# Trials of a nanobody against an AsnC family protein

The binder covers a largely helical surface of an AsnC family protein from Bacillota, where exposed leucines and an isoleucine lie among charged and polar side chains. Every structure and outcome here is a model's prediction, untested by experiment.

Target sequence, possibly a single domain: MAKRPTMKQLQMNDQQQSKQLAKLTQELNDLKAKSTHTDERLKNLERREIITLLQEKNIPGSSKYRYTYEEIAEIVGTSPSTVARIAKEEGISRRTYKVL

Starting nanobody: QVQLVESGGGLVQPGGSLRLSCAASGSDFIISSNGWYRQAPGKQRELVAHISVVGRTLYADSVKGRFTISRDNAKNTVYLQMNSLKPEDTAVYYCNEYSYGFDPSSGNYYLLSSSWGQGTQVTVSS

Here is the predicted structure of the unmutated complex.
């Protein structure tokens, strides 16, 4: 005994699906916002560690830097180009001399 | 102020093992990164191992596969497990720590302290 849905039943199902979609969209947006906030704090911490390592000297009073850009990138889990960009942004980019 | 005390050094035969410890005192729950360095007579101090604020590790090529850095945050202690020791591992070993604070008003982390231990001697000889 199969019953056909009435026009009212089809309209109510469509309204309930629209409500469910709106709820899921809001939940997705809330999760994205939470994830973005956590990611920003982690990136800020990693940036601070990069700045610290960029300025570390081999021994106290030395002019030689302790870490290369590649070493810093490996420590933090980023690229050497990101380390170089942050160094430039912070005004601590290392000067490269070519001696002929 | 954070003070670092190394222990666990000593005399060991080639192929032996030692575990170095670096205990931090005077610290609270602080986000930190830590390293082990060594200096042999007549040589510059070199990085041996580093553990980042998120637990990523870096090793000098000369110790990869033989040494392991680890951190126990509950004890404020960093370890260096040294296996398959060689005479060229003979050096004074130093630990260090970078500690970071968080400023809620700026939303930024800042370097709170940078500390070094006094060193512990490791001698690998028959």
């Amino acid at each position: 005994m199969a019953k056909r849905p009435t026009m009212k039943q089809l309209q109510m199902n469509d309204q309930q699906q629209s409500k469910q979609l709106a709820k899921l969209t809001q939940e997705l947006n809330d999760l994205k916002a939470k994830s973005t906030h956590t990611d920003e704090r982690l990136k800020n911490l990693e940036r601070r560690e990069i700045i610290t390592l960029l300025q570390e000297k081999n021994i106290p009073g030395s002019s030689k830097y302790r870490y290369t850009y590649e070493e810093i990138a490996e420590i933090v889990g980023t690229s050497p180009s990101t380390v170089a960009r942050i160094a430039k942004e912070e005004g601590i980019s290392r000067r490269t001399y070519k001696v002929l | 102020q954070v003070q670092l005390v190394e222990s666990g050094g000593g005399l060991v035969q080639p192929g032996g093992s030692l575990r170095l410890s670096c205990a931090a005192s005077g610290s609270d729950f602080i986000i930190s990164s830590n390293g082990w360095y060594r200096q042999a007579p007549g040589k510059q101090r070199e990085l041996v191992a580093h553990i980042s604020v998120v637990g990523r590790t870096l090793y000098a090529d000369s110790v990869k596969g033989r040494f392991t850095i680890s951190r126990d945050n509950a004890k404020n202690t960093v370890y260096l497990q040294m296996n398959s020791l060689k005479p060229e591992d003979t050096a004074v070993y130093y630990c260090n720590e970078y500690s970071y604070g968080f400023d809620p008003s700026s939303g930024n982390y800042y370097l709170l302290s940078s500390s070094w231990g006094q060193g512990t001697q490791v001698t690998v000889s028959s």

Numbering runs sequentially along each chain, without an antibody scheme. Each trial makes two substitutions in the reference, the best binder so far, which begins as the starting nanobody.

## Trial 1: tyrosine 109 to histidine, leucine 111 to threonine

Q: With only these differences from the reference, would predicted binding remain the same?

A: Yes, roughly, so the reference stays. In the CDR3 loop, His109 keeps tyrosine's packing and backbone hydrogen bonds, but its side chain bonds to target Asn44 instead of Arg41. Thr111 hydrogen-bonds to target Thr52, where leucine packed, while binder Tyr100 loses its bond there. These exchanges may cancel.

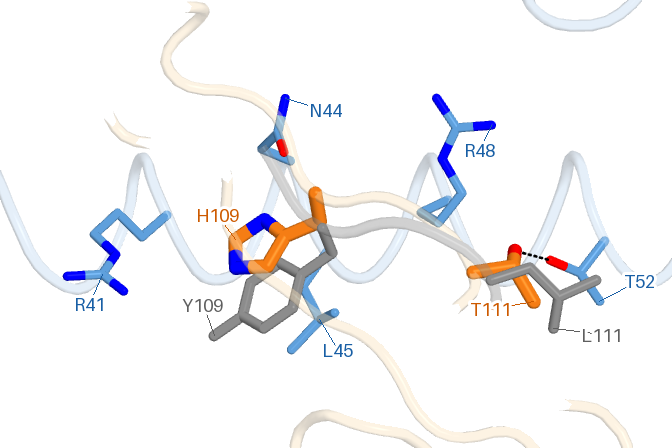
His109 and Thr111 near target Arg41, Asn44 and Thr52, with old side chains gray, new ones orange and target residues blue. Here and below, any dashes link polar atoms that lie close in one sampled model; the text follows the consensus of the predictions, so the two can differ.

## Trial 2: asparagine 108 to threonine, tyrosine 110 to asparagine

Q: Do these substitutions hurt predicted binding?

A: No, it is essentially unchanged, and neither is kept. Thr108 rests against target Asn44 without asparagine's hydrogen bond, suggesting that bond is dispensable. Binder position 110 only grazes target Arg48 either way.

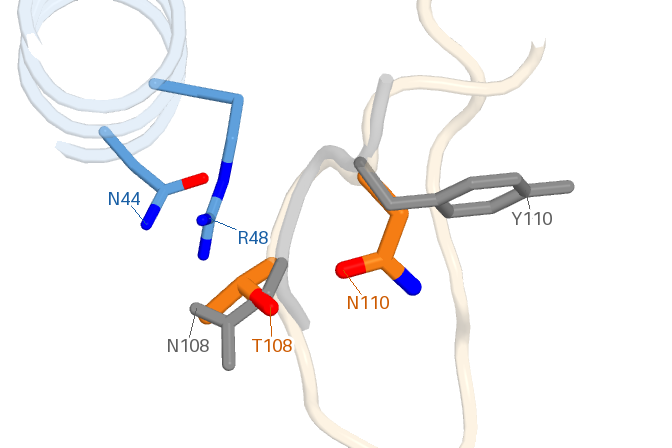
Thr108 and Asn110 near target Asn44 and Arg48.

## Trial 3: valine 54 to lysine, tyrosine 98 to lysine

Q: If the reference acquires both lysines, which way does predicted binding move?

A: Upward, and this becomes the reference. In CDR2, Lys54 trades valine's packing on target Leu42 for a salt bridge with Glu46. In CDR3, Lys98 gives up target Leu53, keeps Thr52 and forms a salt bridge with Glu56. Charge pairing plausibly explains the gain, though neither lysine is tested alone.

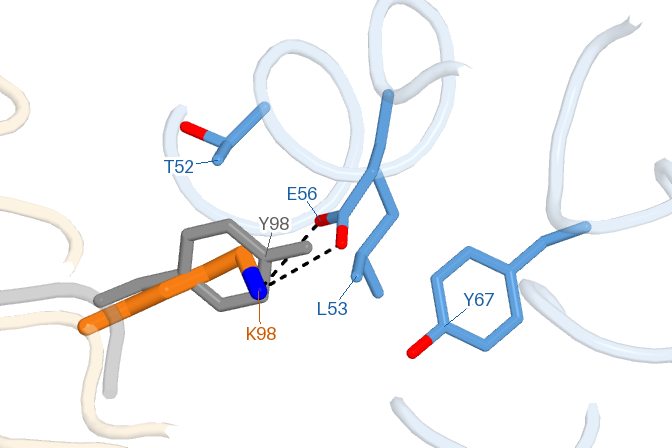
Lys98 replacing tyrosine near target Thr52, Leu53 and Glu56.

## Trial 4: arginine 56 to serine, leucine 58 to aspartate

Q: Is this pair likely to make the binder stickier?

A: No, it is predicted to be far less sticky and is dropped. In the reference, these CDR2 residues cover target Ile75 and its neighbors, with binder Arg56 bonding to the backbone of target Glu74. The variant has no reliable pose, but shorter side chains could uncover Ile75, and aspartate could repel target Glu71 and Glu74.

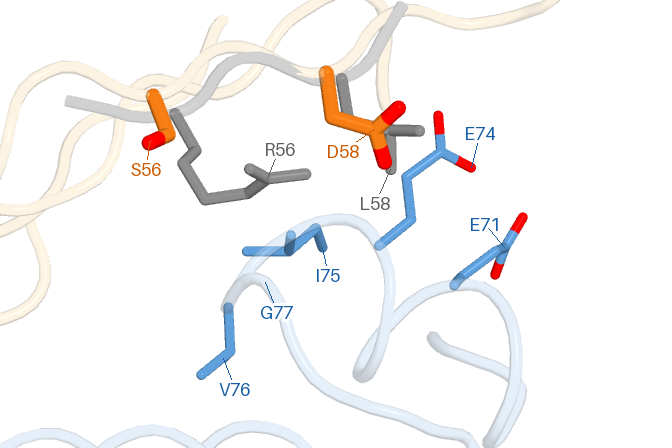
Ser56 and Asp58 laid onto the earlier pose, near target Glu71, Glu74 and Ile75.

## Trial 5: phenylalanine 102 to tyrosine, tyrosine 109 to isoleucine

Q: Would predicted binding hold steady with just these changes?

A: No, it would decrease, so the reference stands. Both original rings pack against target Arg41, and binder Tyr109 also lies along target Asn44, Leu45 and Arg48. The variant cannot be placed confidently, leaving the cause unclear.

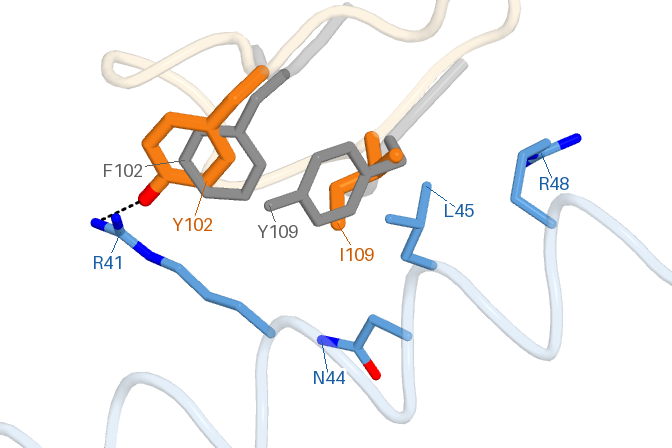
Tyr102 and Ile109 with target Arg41, Asn44, Leu45 and Arg48.

## Trial 6: lysine 54 to leucine, tyrosine 100 to arginine

Q: Is this pair expected to harm binding?

A: Yes, severely, and it is discarded. Leucine cannot keep the salt bridge to target Glu46. Arginine replaces a ring lying across target Leu45, Arg48, Glu49 and Thr52, and might be repelled by Arg48. Without a dependable pose, both explanations are tentative.

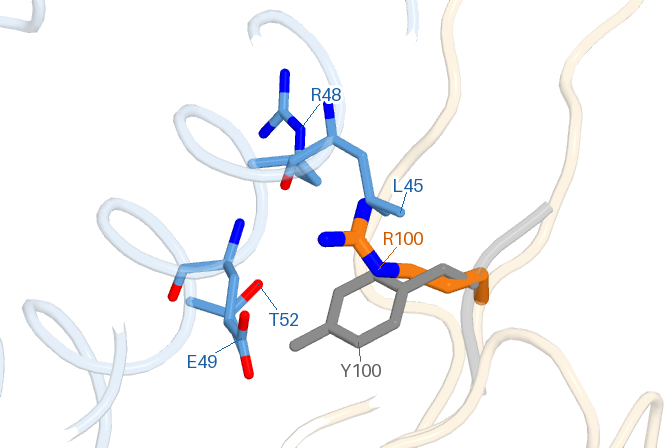
Arg100 laid onto the earlier pose, near target Leu45, Arg48, Glu49 and Thr52.

## Trial 7: tyrosine 100 to phenylalanine, tyrosine 109 to phenylalanine

Q: Where does predicted binding go if the reference takes both phenylalanines?

A: Downward, so the tyrosines stay. Phe100 loses contact with target Thr52, while Phe109 loses target Arg41 and the backbone bond to Asn44. The rings remain, so at least one of the hydroxyls seems useful on this partly polar helix.

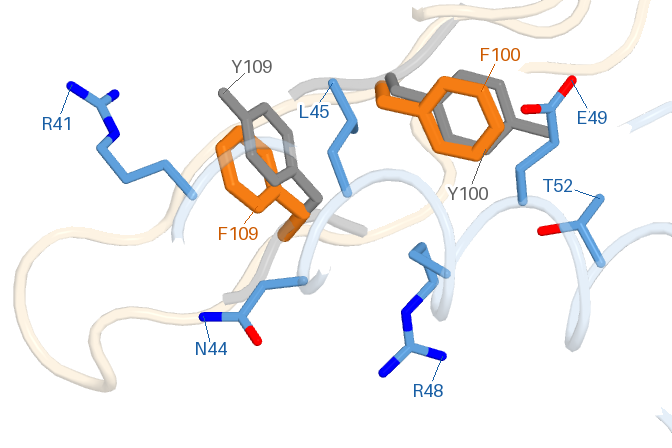
Phe100 and Phe109 along the target helix from Arg41 to Thr52.

## Trial 8: leucine 58 to tyrosine, tyrosine 109 to valine

Q: Should we expect a stickier binder from this pair?

A: No, predicted binding is about level, and the reference is retained. Tyr58 loses target Glu71 but still covers Glu74 and Ile75. Val109 loses target Arg41 yet keeps its packing on Asn44, Leu45 and Arg48 and its backbone bond to Arg48. A ring at 109 appears optional.

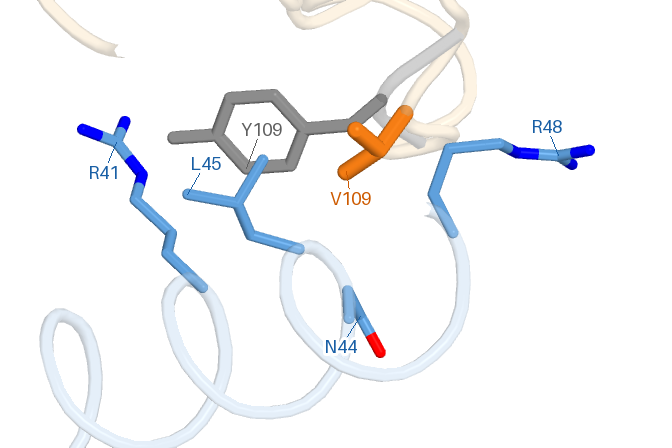
Val109 with target Arg41, Asn44, Leu45 and Arg48.

## Trial 9: lysine 98 to threonine, asparagine 108 to tyrosine

Q: If nothing else differed, would computed binding stay the same?

A: No, it would fall, and the pair is dropped. Short, neutral Thr98 loses the salt bridge to target Glu56 and hardly reaches Thr52. Tyr108 packs against target Asn44 without hydrogen bonding. Trial 2 tolerates losing that bond, making the salt bridge the likelier cost.

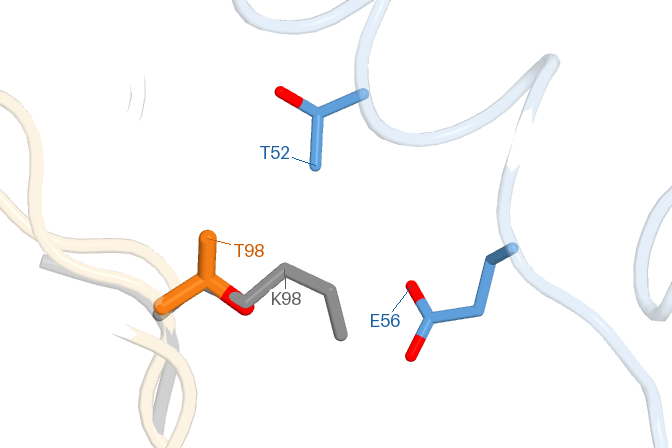
Thr98 near target Thr52 and Glu56.

## Trial 10: serine 52 to glycine, serine 114 to asparagine

Q: Does modelled binding suffer from these substitutions?

A: No, it improves, and both enter the reference. In CDR2, Gly52 only brushes target Ile75, where serine packed, and binder position 114 makes no lasting contact either way. Binder Lys54 gains a hydrogen bond to the backbone of target Val76, and bonds to target Asn44 rearrange. Glycine may let the loop settle differently, but the contacts do not clearly explain the gain.

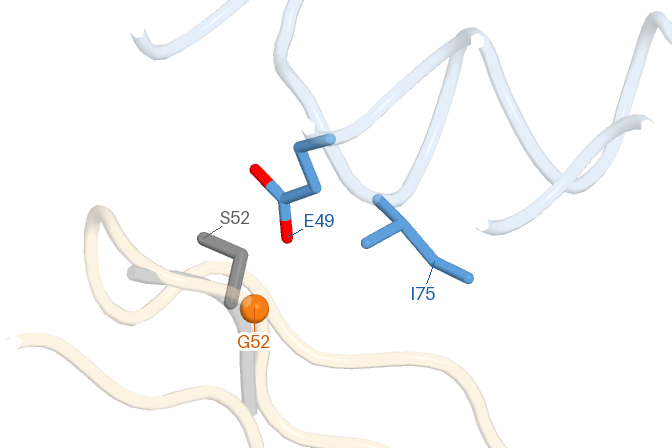
Gly52 near target Glu49 and Ile75.

## Trial 11: arginine 56 to leucine, tyrosine 109 to serine

Q: Which direction would predicted binding take with this pair?

A: Probably neither, and the reference stays. Leu56 keeps target Ile75 but loses Gly77 and the bond to Glu74's backbone. Ser109 loses the bond to target Arg41, gains bonds to Asn44 and keeps its backbone bond to Arg48, which may compensate.

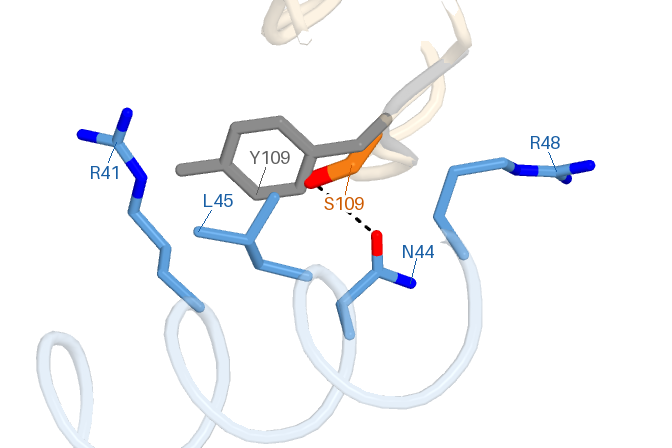
Ser109 with target Arg41, Asn44, Leu45 and Arg48.

## Trial 12: aspartate 28 to isoleucine, asparagine 108 to aspartate

Q: Are these changes likely to tighten the binder's hold?

A: No, predicted binding is about the same, and neither is adopted. Binder position 28, in CDR1, has no stable target contact, and position 108 just skims target Asn44 before and after. Both seem too peripheral here for charge to matter.

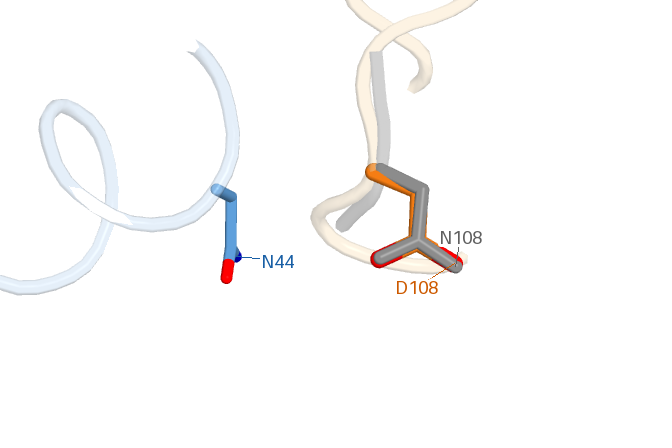
Asp108 beside target Asn44.

## Trial 13: leucine 58 to alanine, tyrosine 109 to phenylalanine

Q: Would these differences alone leave predicted binding intact?

A: No, it would drop sharply, so the reference holds. Ala58 loses target Tyr67 and Glu71, and binder His50 loses its bond to Tyr67. Phe109 packs on target Arg41 but cannot hydrogen-bond to it. Since valine and serine at 109 also forgo that bond in level trials, lost bulk at 58 is the stronger suspect.

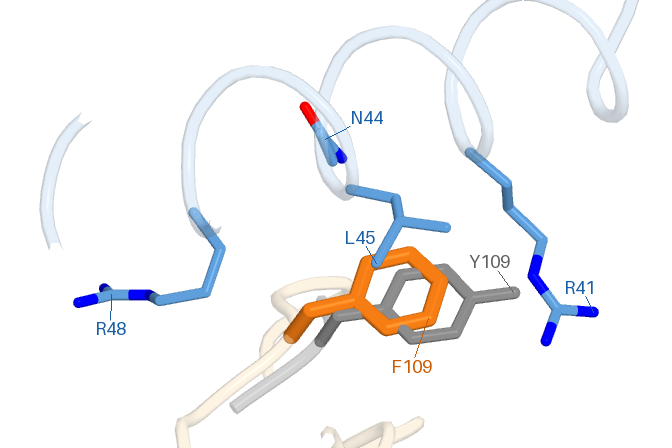
Phe109 near target Arg41 and Arg48, with the old binder laid onto the new pose.

## Trial 14: glycine 52 to serine, lysine 98 to tyrosine

Q: Does restoring these starting residues hurt predicted binding?

A: Yes, greatly, and the reference is unchanged. Ser52 bonds to target Ile75's backbone, and Tyr98 packs on target Thr52, Leu53 and Glu56, hydrogen-bonding to the last. However, the salt bridge disappears, and binder His50 loses its bond and Leu58 its packing with target Tyr67. These losses apparently outweigh the new contacts.

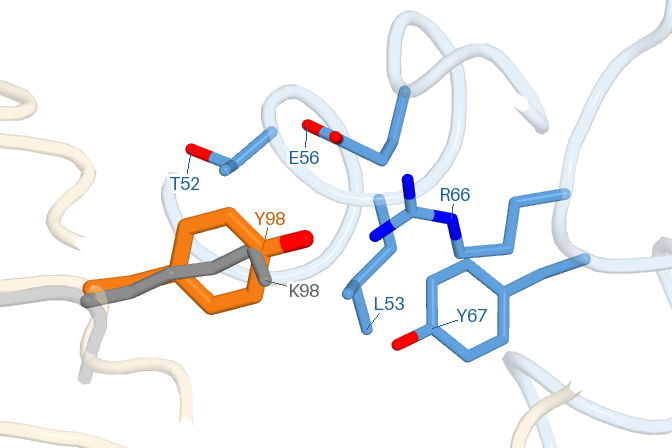
Tyr98 near target Thr52, Leu53, Glu56 and Tyr67.

## Trial 15: asparagine 108 to serine, tyrosine 109 to glutamine

Q: Given this pair, which way would computed binding shift?

A: Most likely down, so it is not kept. Ser108 loses a faint contact with target Asn44. Gln109 preserves the packing and backbone bond but loses the bond to target Arg41. That loss is tolerated elsewhere, so the contacts leave this decline largely unexplained.

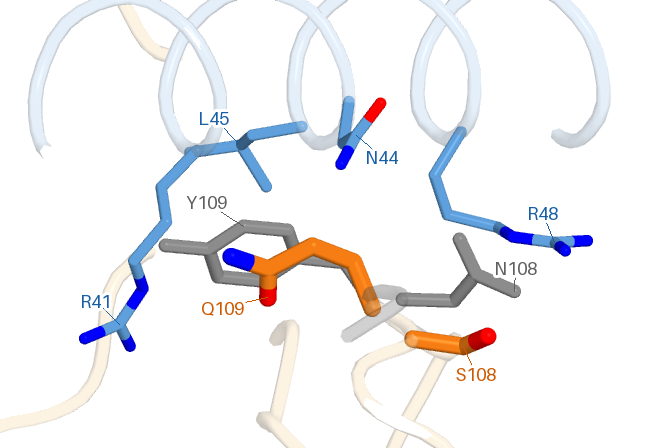
Ser108 and Gln109 with target Arg41, Asn44, Leu45 and Arg48.

## Trial 16: serine 33 to aspartate, leucine 111 to proline

Q: Is the binder likely to be stickier with these substitutions?

A: Yes, it is predicted to be stickier and becomes the reference. In CDR1, Asp33 packs against target Glu49, which serine only grazed, despite their like charges. Pro111 packs on target Arg48 instead of Thr52, and binder Asn108 regains its bond to target Asn44. Proline may stiffen CDR3 helpfully, but neither substitution can be credited separately.

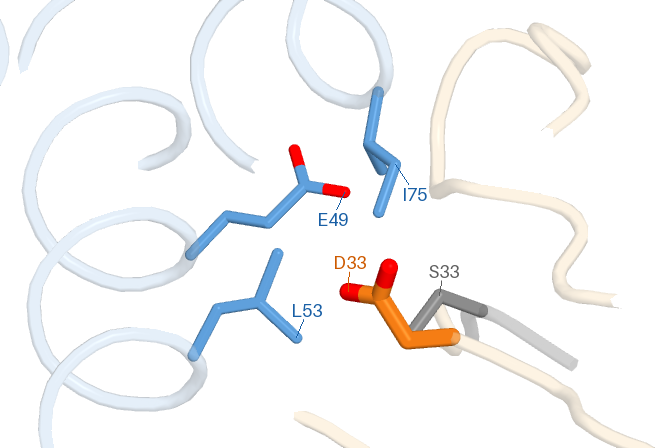
Asp33 near target Glu49, Leu53 and Ile75.

## The resulting design

The best design carries the substitutions from trials 3, 10 and 16. It is predicted to bind far better than the start, with moderate confidence in the modelled interface.

Final nanobody: QVQLVESGGGLVQPGGSLRLSCAASGSDFIISDNGWYRQAPGKQRELVAHIGVKGRTLYADSVKGRFTISRDNAKNTVYLQMNSLKPEDTAVYYCNEKSYGFDPSSGNYYPLSNSWGQGTQVTVSS

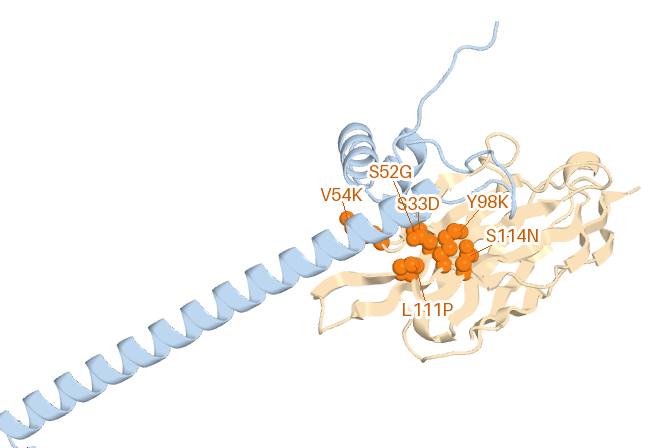
The final complex, with the target pale blue, the binder pale orange and side chains that differ from the start as orange spheres.

## What this target wants

The predictions favor lysines at binder positions 54 and 98, pairing with target Glu46 and Glu56. They favor tyrosine at 100, lying across target Leu45, Arg48, Glu49 and Thr52, and a bulky, uncharged side chain at 58 over target Ile75, with binder His50 engaging target Tyr67.

Binder position 109 packs along the target helix and bonds to Arg48 through its backbone. Histidine, valine and serine are tolerated there, but none improves on tyrosine. Gly52 with Asn114, and Asp33 with Pro111, are favored as pairs.

The predictions argue against small or acidic residues at 58, neutral replacements for either lysine, and arginine or phenylalanine at 100. Each warning is an inference from substitutions made two at a time.